Student: A phenylalanine stands out on a helix of our target, a UspA-family universal stress protein from Halobacteria. The binder is an 83-residue minibinder.

Target: MTLVVPYDNSELSKTALIRAAQFSTVFDQRVVAVSVVPRNNTTYARERDWIGSNERFDTEAVVTTLRESVAKIAPEATFDHISVGRDAPSGTIANKIRRFARQNDASIVFVGSENAGRIVGTLTVGSSVTTDRSYETMIIPHAKPVKIKELETALPTPPEIQ

Starting binder: HTSVDEAIDEIESSIEEMISDGESIEDILKEIKKAIRKIIRAENRILRNEDPAERRKKIYDLDEMMVFLIELYKELKKRKKKN

Backbone model:
Amino acid sequence: MTLVVPYDNSELSKTALIRAAQFSTVFDQRVVAVSVVPRNNTTYARERDWIGSNERFDTEAVVTTLRESVAKIAPEATFDHISVGRDAPSGTIANKIRRFARQNDASIVFVGSENAGRIVGTLTVGSSVTTDRSYETMIIPHAKPVKIKELETALPTPPEIQ
Amino acid sequence: HTSVDEAIDEIESSIEEMISDGESIEDILKEIKKAIRKIIRAENRILRNEDPAERRKKIYDLDEMMVFLIELYKELKKRKKKN
């Protein structure tokens, strides 16, 4: 079984990858990061810092950038990508992620999702992915707010382990 | 008080009792895994069913407990490995 992380270089997807890496030490499962890449969608890539503001879209360069970004955060994670058409609707992207999770025997999918308001728009892939019952879903709605050591000192009774 | 606060208190109390009672590190690790899964399911339920503005504190509190459990697991596993 695996821990699957849809990854797009956003702060929420980076937080999701960090959480998956932490969970891999607890559940002894591999982390698999997956990026869905809309071919030749320069605007989409620039918005996610996959390419510079003056760079042209090059799929191999984008994939390399994403793979390196994943490796910096979670060096033991594997990385895969799924190419889709430039203007692929969000429902197509979500279905690709769900199928990928099933094909990789996912136990948990870690989805970074901005919640800027109501349910509309900002959870494009998250809502569709979270309705699949073949795996558990962990939704990451915020960047990590507290360092782990600071959280331990704030709790009333950290265990006294000999 | 919310049911989230009660669930967090129950998880903390259960683990604290196991440690105080001298239960094995292996049994405590198993209970921590179980607690982490309960938190995942609770967060999932809240995110699907509650308004974003009203659920923010609940998700933050559960995430803090999650982080604590992950670090406790790592600490105990390190001690078991040395023994």
């Amino acid at each position: 079984m695996t821990l699957v992380v849809p990854y797009d270089n956003s702060e929420l997807s980076k937080t999701a990858l960090i959480r998956a890496a932490q969970f891999s030490t607890v559940f002894d499962q591999r982390v698999v990061a997956v990026s869905v890449v809309p071919r030749n969608n320069t605007t989409y890539a620039r918005e996610r810092d996959w390419i510079g503001s003056n760079e042209r879209f090059d799929t191999e360069a984008v994939v390399t950038t994403l793979r390196e970004s994943v490796a910096k955060i979670a060096p033991e994670a594997t990385f895969d990508h799924i190419s889709v058409g430039r203007d692929a609707p969000s429902g197509t992207i979500a279905n690709k992620i769900r199928r990928f999770a099933r094909q990789n025997d996912a136990s948990i999918v870690f989805v970074g999702s901005e919640n800027a308001g109501r349910i509309v728009g900002t959870l494009t892939v998250g809502s569709s992915v979270t309705t699949d019952r073949s795996y558990e879903t962990m939704i990451i709605p915020h960047a990590k707010p507290v360092k782990i050591k600071e959280l331990e000192t704030a709790l009333p009774t950290p265990p006294e382990i000999q | 008080h919310t049911s989230v606060d009660e669930a967090i208190d129950e998880i903390e109390s259960s683990i604290e009792e196991m440690i105080s009672d001298g239960e094995s590190i292996e049994d405590i690790l198993k209970e921590i895994k179980k607690a982490i899964r309960k938190i995942i399911r609770a967060e999932n339920r809240i995110l699907r069913n509650e308004d974003p503005a009203e659920r923010r504190k609940k998700i933050y509190d559960l995430d803090e407990m999650m982080v604590f459990l992950i670090e406790l697991y790592k600490e105990l596993k390190k001690r078991k490995k040395k023994n």

Tutor: That is target F23, which forms a hydrophobic patch with V26 and F27. The binder's second and third helices cover it and reach the target strand running from E136 to I139. All structures and binding effects here are computed, not measured.

Student: What does I36M do in the binder's second helix?

Tutor: Computed binding goes up. Isoleucine touches target F23 and F27, while methionine keeps both and adds V26 as the binder repositions. Its longer, flexible chain probably covers the patch better. This variant becomes the current lead.

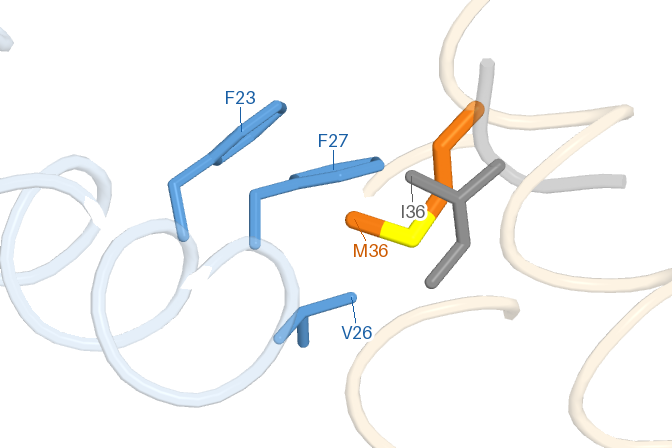
I36M beside target F23, V26 and F27, with the old side chain gray, the new one orange and target residues blue. These views use one predicted model apiece and draw its polar contacts as dashes; only those that persist from model to model count as bonds in the text.

Student: And I70M, in the third helix?

Tutor: It is predicted to be neutral. Both side chains rest against target Q22 and F23, so the extra reach finds no new partner. The current lead stays.

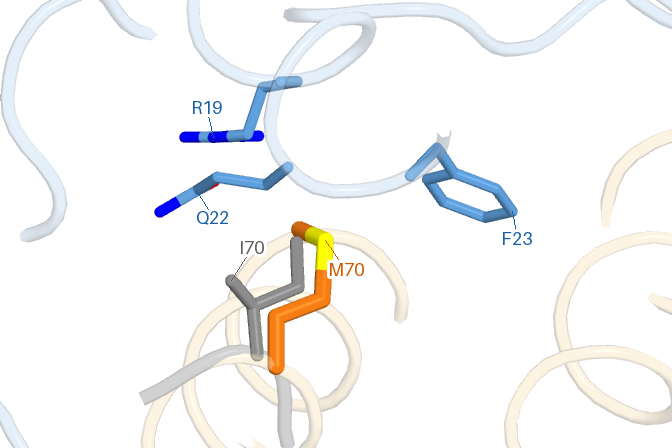
I70M with target R19, Q22 and F23.

Student: What about I40M/N83Q?

Tutor: The pair is predicted to strengthen binding. Binder M40, in the second helix, keeps target I108 and E136 and trades F23 for T137 and M138, while binder R41 forms a salt bridge with E136. Loop residue 83 has no lasting target contact either way. Better packing along the strand is plausible, though neither substitution is tested alone. Both join the current lead.

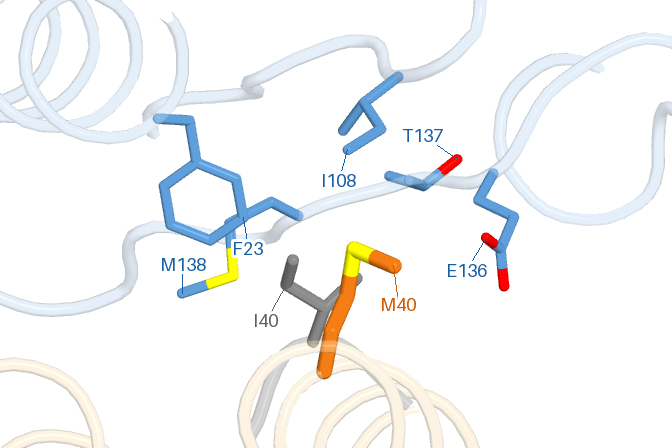
I40M with target F23, I108, E136, T137 and M138.

Student: How does K33H fare in the second helix?

Tutor: It is expected to be a much weaker binder. Lysine lies against target V26 and F27. Histidine keeps F27 but swaps the V26 packing for a backbone hydrogen bond, and the binder moves. A short ring may be a poor replacement for lysine's long chain, so K33 stays.

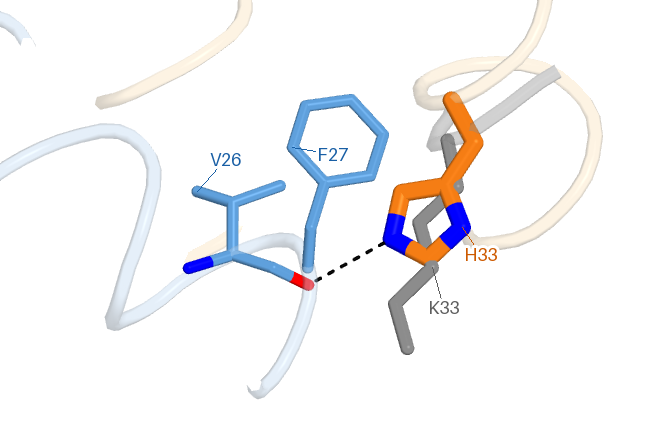
K33H with target V26 and F27.

Student: And R41Y, on the same helix?

Tutor: Computed binding goes down. Tyrosine touches target E136 but cannot form arginine's salt bridge, and binder M40 loses T137 and M138. The charge pairing probably helps position this helix, and R41 is kept.

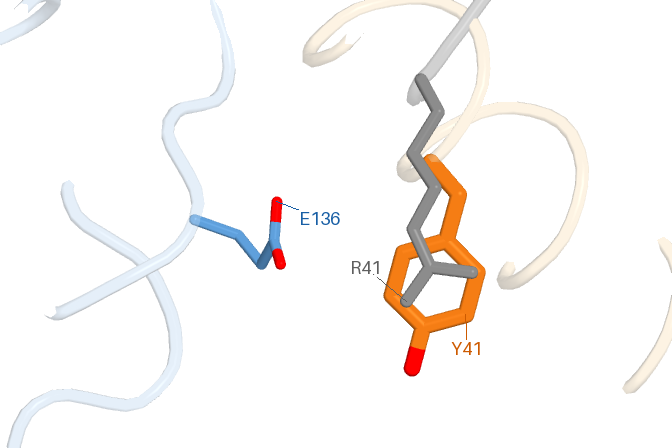
R41Y with target E136.

Student: What happens with M40R/F68L?

Tutor: This variant is predicted to impair binding severely. R40 forms a salt bridge with target E136, but binder R41 loses its own. In the third helix, L68 reaches target L151, where phenylalanine had no stable contact. A charge beside hydrophobic I108 and M138 may be costly, although the two substitutions cannot be separated. Neither is kept.

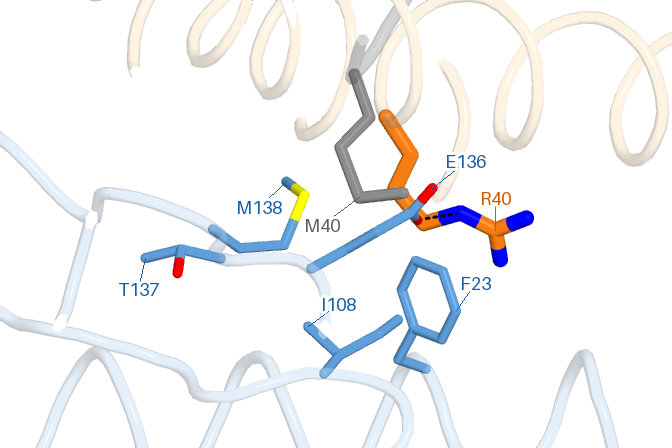
M40R with target F23, I108, E136, T137 and M138.

Student: What about N44V, in the second helix?

Tutor: It is predicted to be beneficial. Asparagine only grazes target T137 and I139, whereas valine nestles against both. A compact nonpolar group likely suits that surface better than an amide. As the binder resettles, its M40 gains target F23 and its L47 meets I119. The current lead now includes V44.

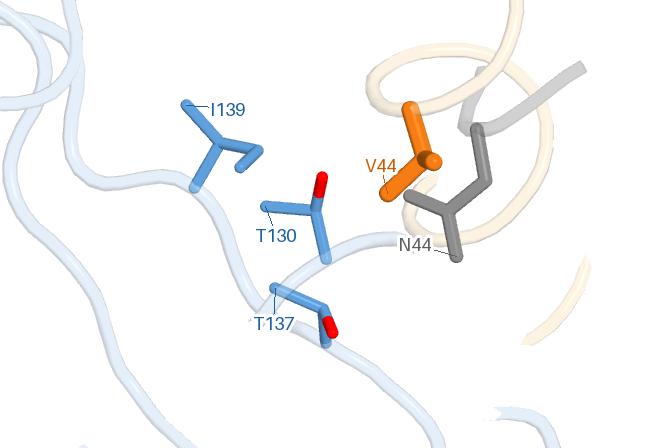
N44V with target T130, T137 and I139.

Student: And Y73M, in the third helix?

Tutor: Computed binding falls sharply. Tyrosine rests on target V26 and hydrogen-bonds to its backbone. Methionine touches V26 and F27 but has no hydroxyl for that bond, and binder K33, M36 and R37 all lose contacts with the patch. Y73 seems to anchor this end of the interface, and it stays.

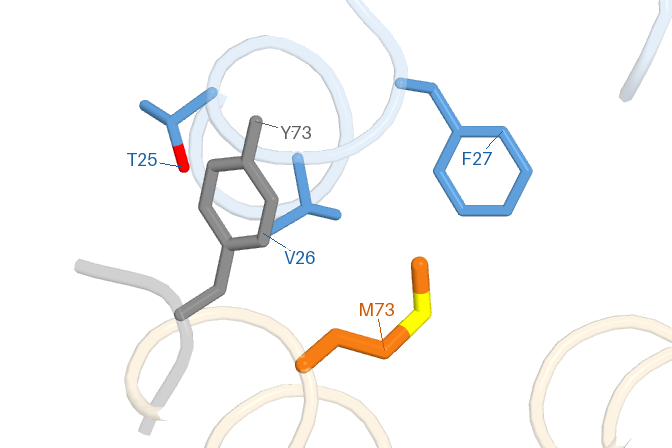
Y73M with target T25, V26 and F27.

Student: What does E43Q do in the second helix?

Tutor: Little change in binding is predicted. Glutamate and glutamine both lie against target I139, suggesting that the charge matters little. The current lead is unchanged.

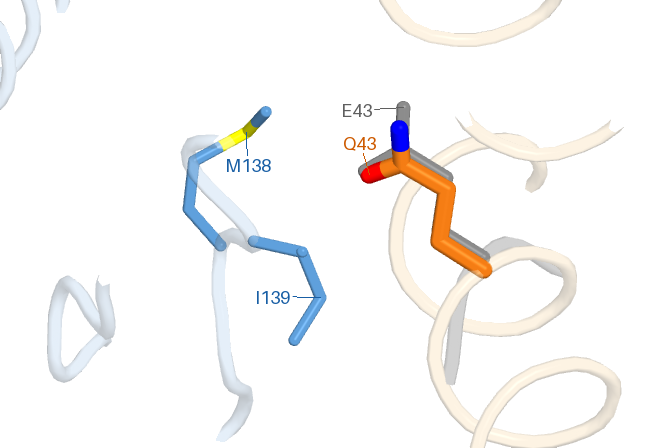
E43Q with target M138 and I139.

Student: And E71H, in the third helix?

Tutor: It is predicted to be neutral. Glutamate only brushes target Q22 and histidine finds no regular partner, so little seems at stake. It is not adopted.

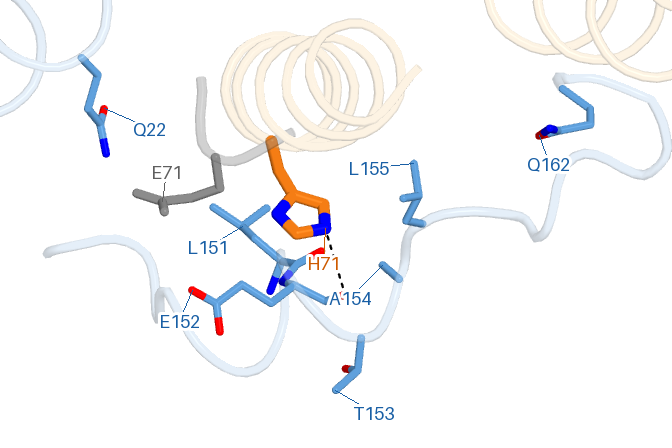
E71H with target Q22 and the stretch from L151 to L155.

Student: What about R37N/M66Q?

Tutor: The pair is predicted to weaken binding greatly. In the second helix, N37 hardly reaches target F27, which arginine lay against. In the third, Q66 keeps target M138 but loses methionine's contact with F23. Shorter or more polar side chains probably cover these aromatic rings poorly, but either substitution could be responsible. Both are dropped.

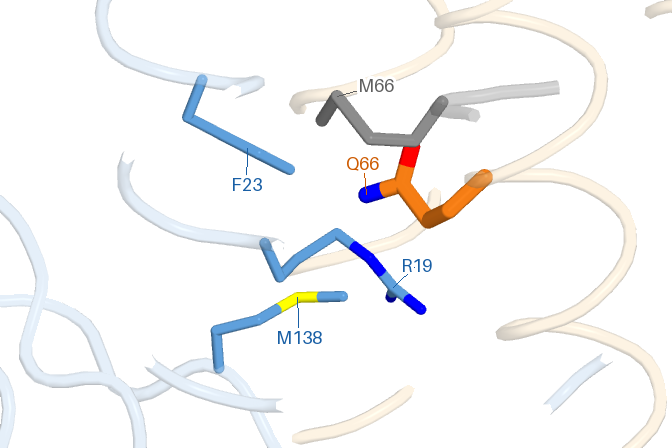
M66Q with target R19, F23 and M138.

Student: How does R48E/E71H compare?

Tutor: Computed binding stays about level. In the second helix, R48 hydrogen-bonds to the backbone of target T130 and touches T131, while E48 merely skims V129. H71 now meets target E152. The arginine's contacts may be dispensable, or the changes may offset each other. The current lead stands.

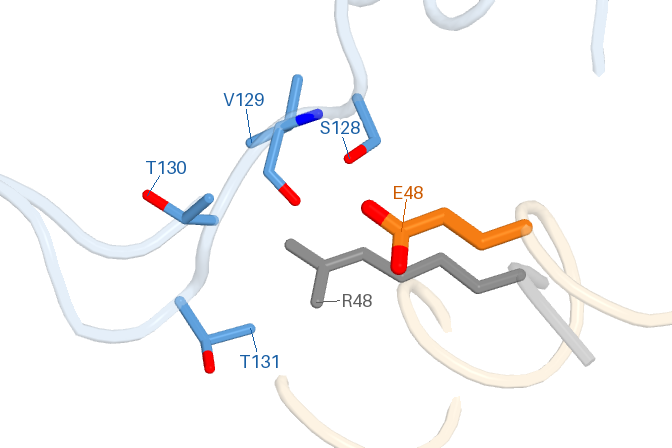
R48E with target S128, V129, T130 and T131.

Student: And V67I, in the third helix?

Tutor: It is expected to bind about equally well. Valine touches target V146 and isoleucine touches I148 instead, apparently an even hydrophobic trade. V67 stays.

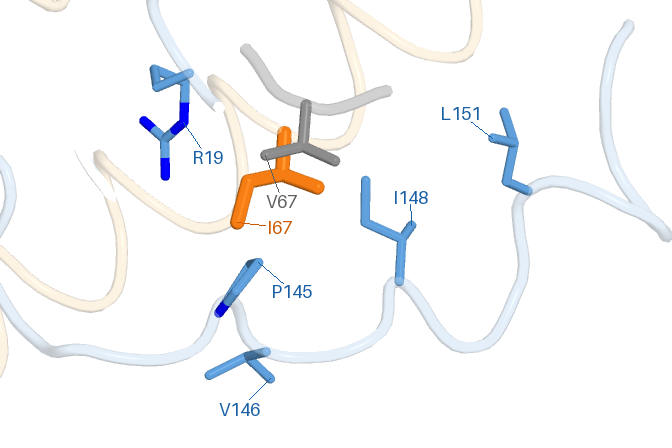
V67I with target V146, I148 and L151.

Student: What does K33M do?

Tutor: It is predicted to be strongly deleterious. Methionine keeps target F27 but, like histidine, loses the packing against V26. The binder shifts, and its M36, R37 and M40 each lose a contact with the patch. A long nonpolar chain is apparently not enough. Lysine's charged tip may matter, though no salt bridge explains it. K33 remains.

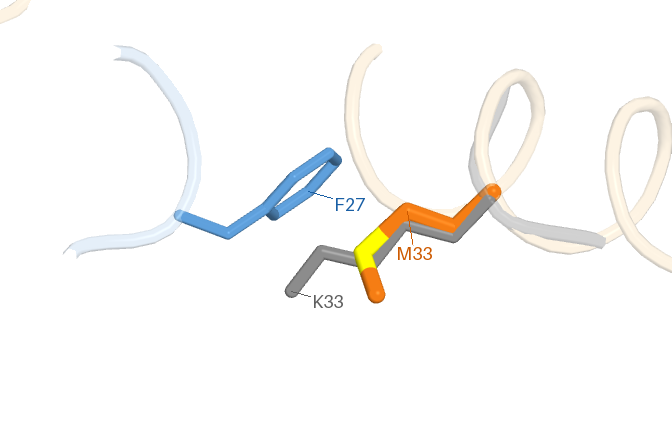
K33M with target F27, the old binder overlaid on the new pose.

Student: What about I59L, in the third helix?

Tutor: Computed binding hardly moves. Isoleucine sits against target A116 and P141, while leucine only grazes P141. These loops seem to tolerate a looser fit. The current lead keeps I59.

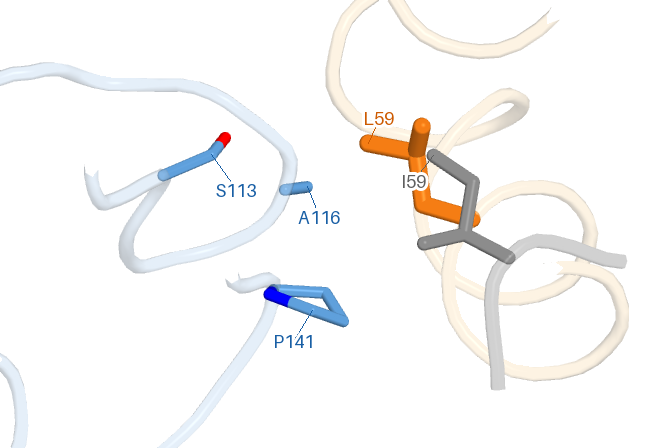
I59L with target S113, A116 and P141.

Student: And E12Q, in the first helix?

Tutor: No real change in binding is expected. Neither side chain holds a contact with the target, which probably makes the charge unimportant. It is not carried forward.

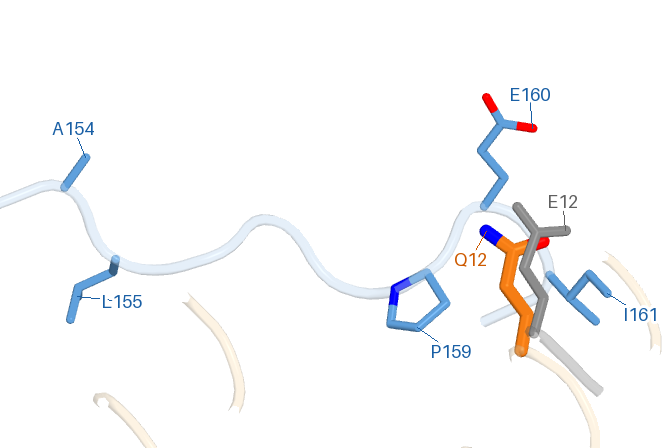
E12Q with target L155, P159, E160 and I161.

Student: What happens with R79E, in the third helix?

Tutor: The charge reversal is predicted to be neutral. Both side chains stay clear of the target, so the current lead is retained.

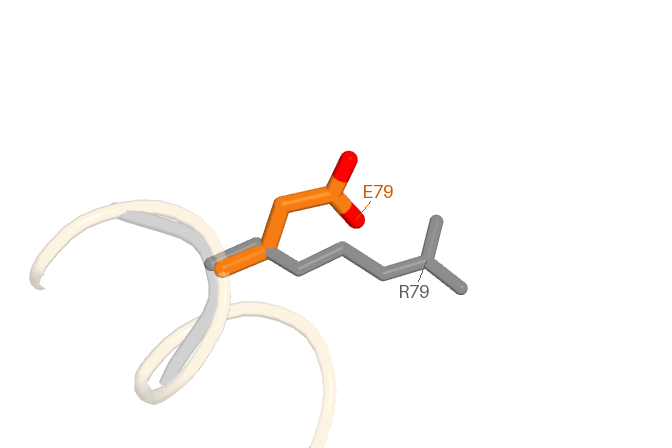
R79E with the old binder overlaid on the new pose and no target residue near enough to draw.

Student: Which design comes out best overall?

Tutor: The I36M/I40M/N44V/N83Q variant. It is expected to be a much stronger binder than the starting design, and its interface is predicted with confidence.

Final binder: HTSVDEAIDEIESSIEEMISDGESIEDILKEIKKAMRKIMRAEVRILRNEDPAERRKKIYDLDEMMVFLIELYKELKKRKKKQ

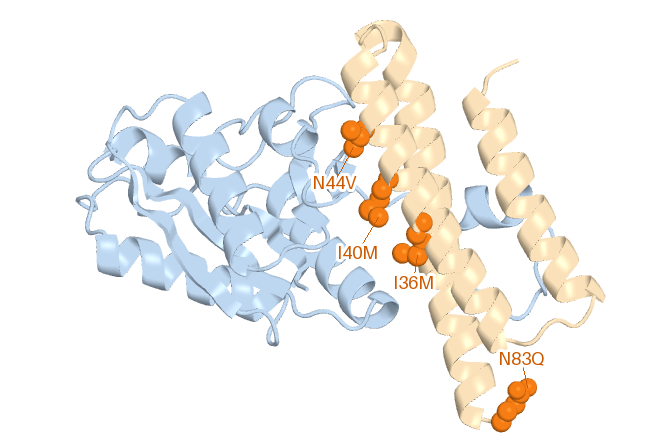
The final complex, with the target pale blue, the binder pale orange and side chains that differ from the start as orange spheres.

Student: So what does this target want from a binder?

Tutor: The predictions favor close nonpolar coverage of target F23, V26 and F27, continuing onto I108 and the T137 to I139 strand. On the binder, that means flexible methionines at 36 and 40 and a compact valine at 44, with M66 and I70 against target F23 and the long chain of R37 against F27. They also favor keeping binder K33 on V26 and F27, Y73 for its hydrogen bond to the V26 backbone, and R41 for its salt bridge with E136.

They disfavor replacing those three residues and, less certainly because the substitutions come in pairs, placing a charge at 40 or putting polar amides at 37 and 66. Similar side chains at binder positions 43, 59, 67 and 70, or charge changes at 12, 71 and 79, make little predicted difference.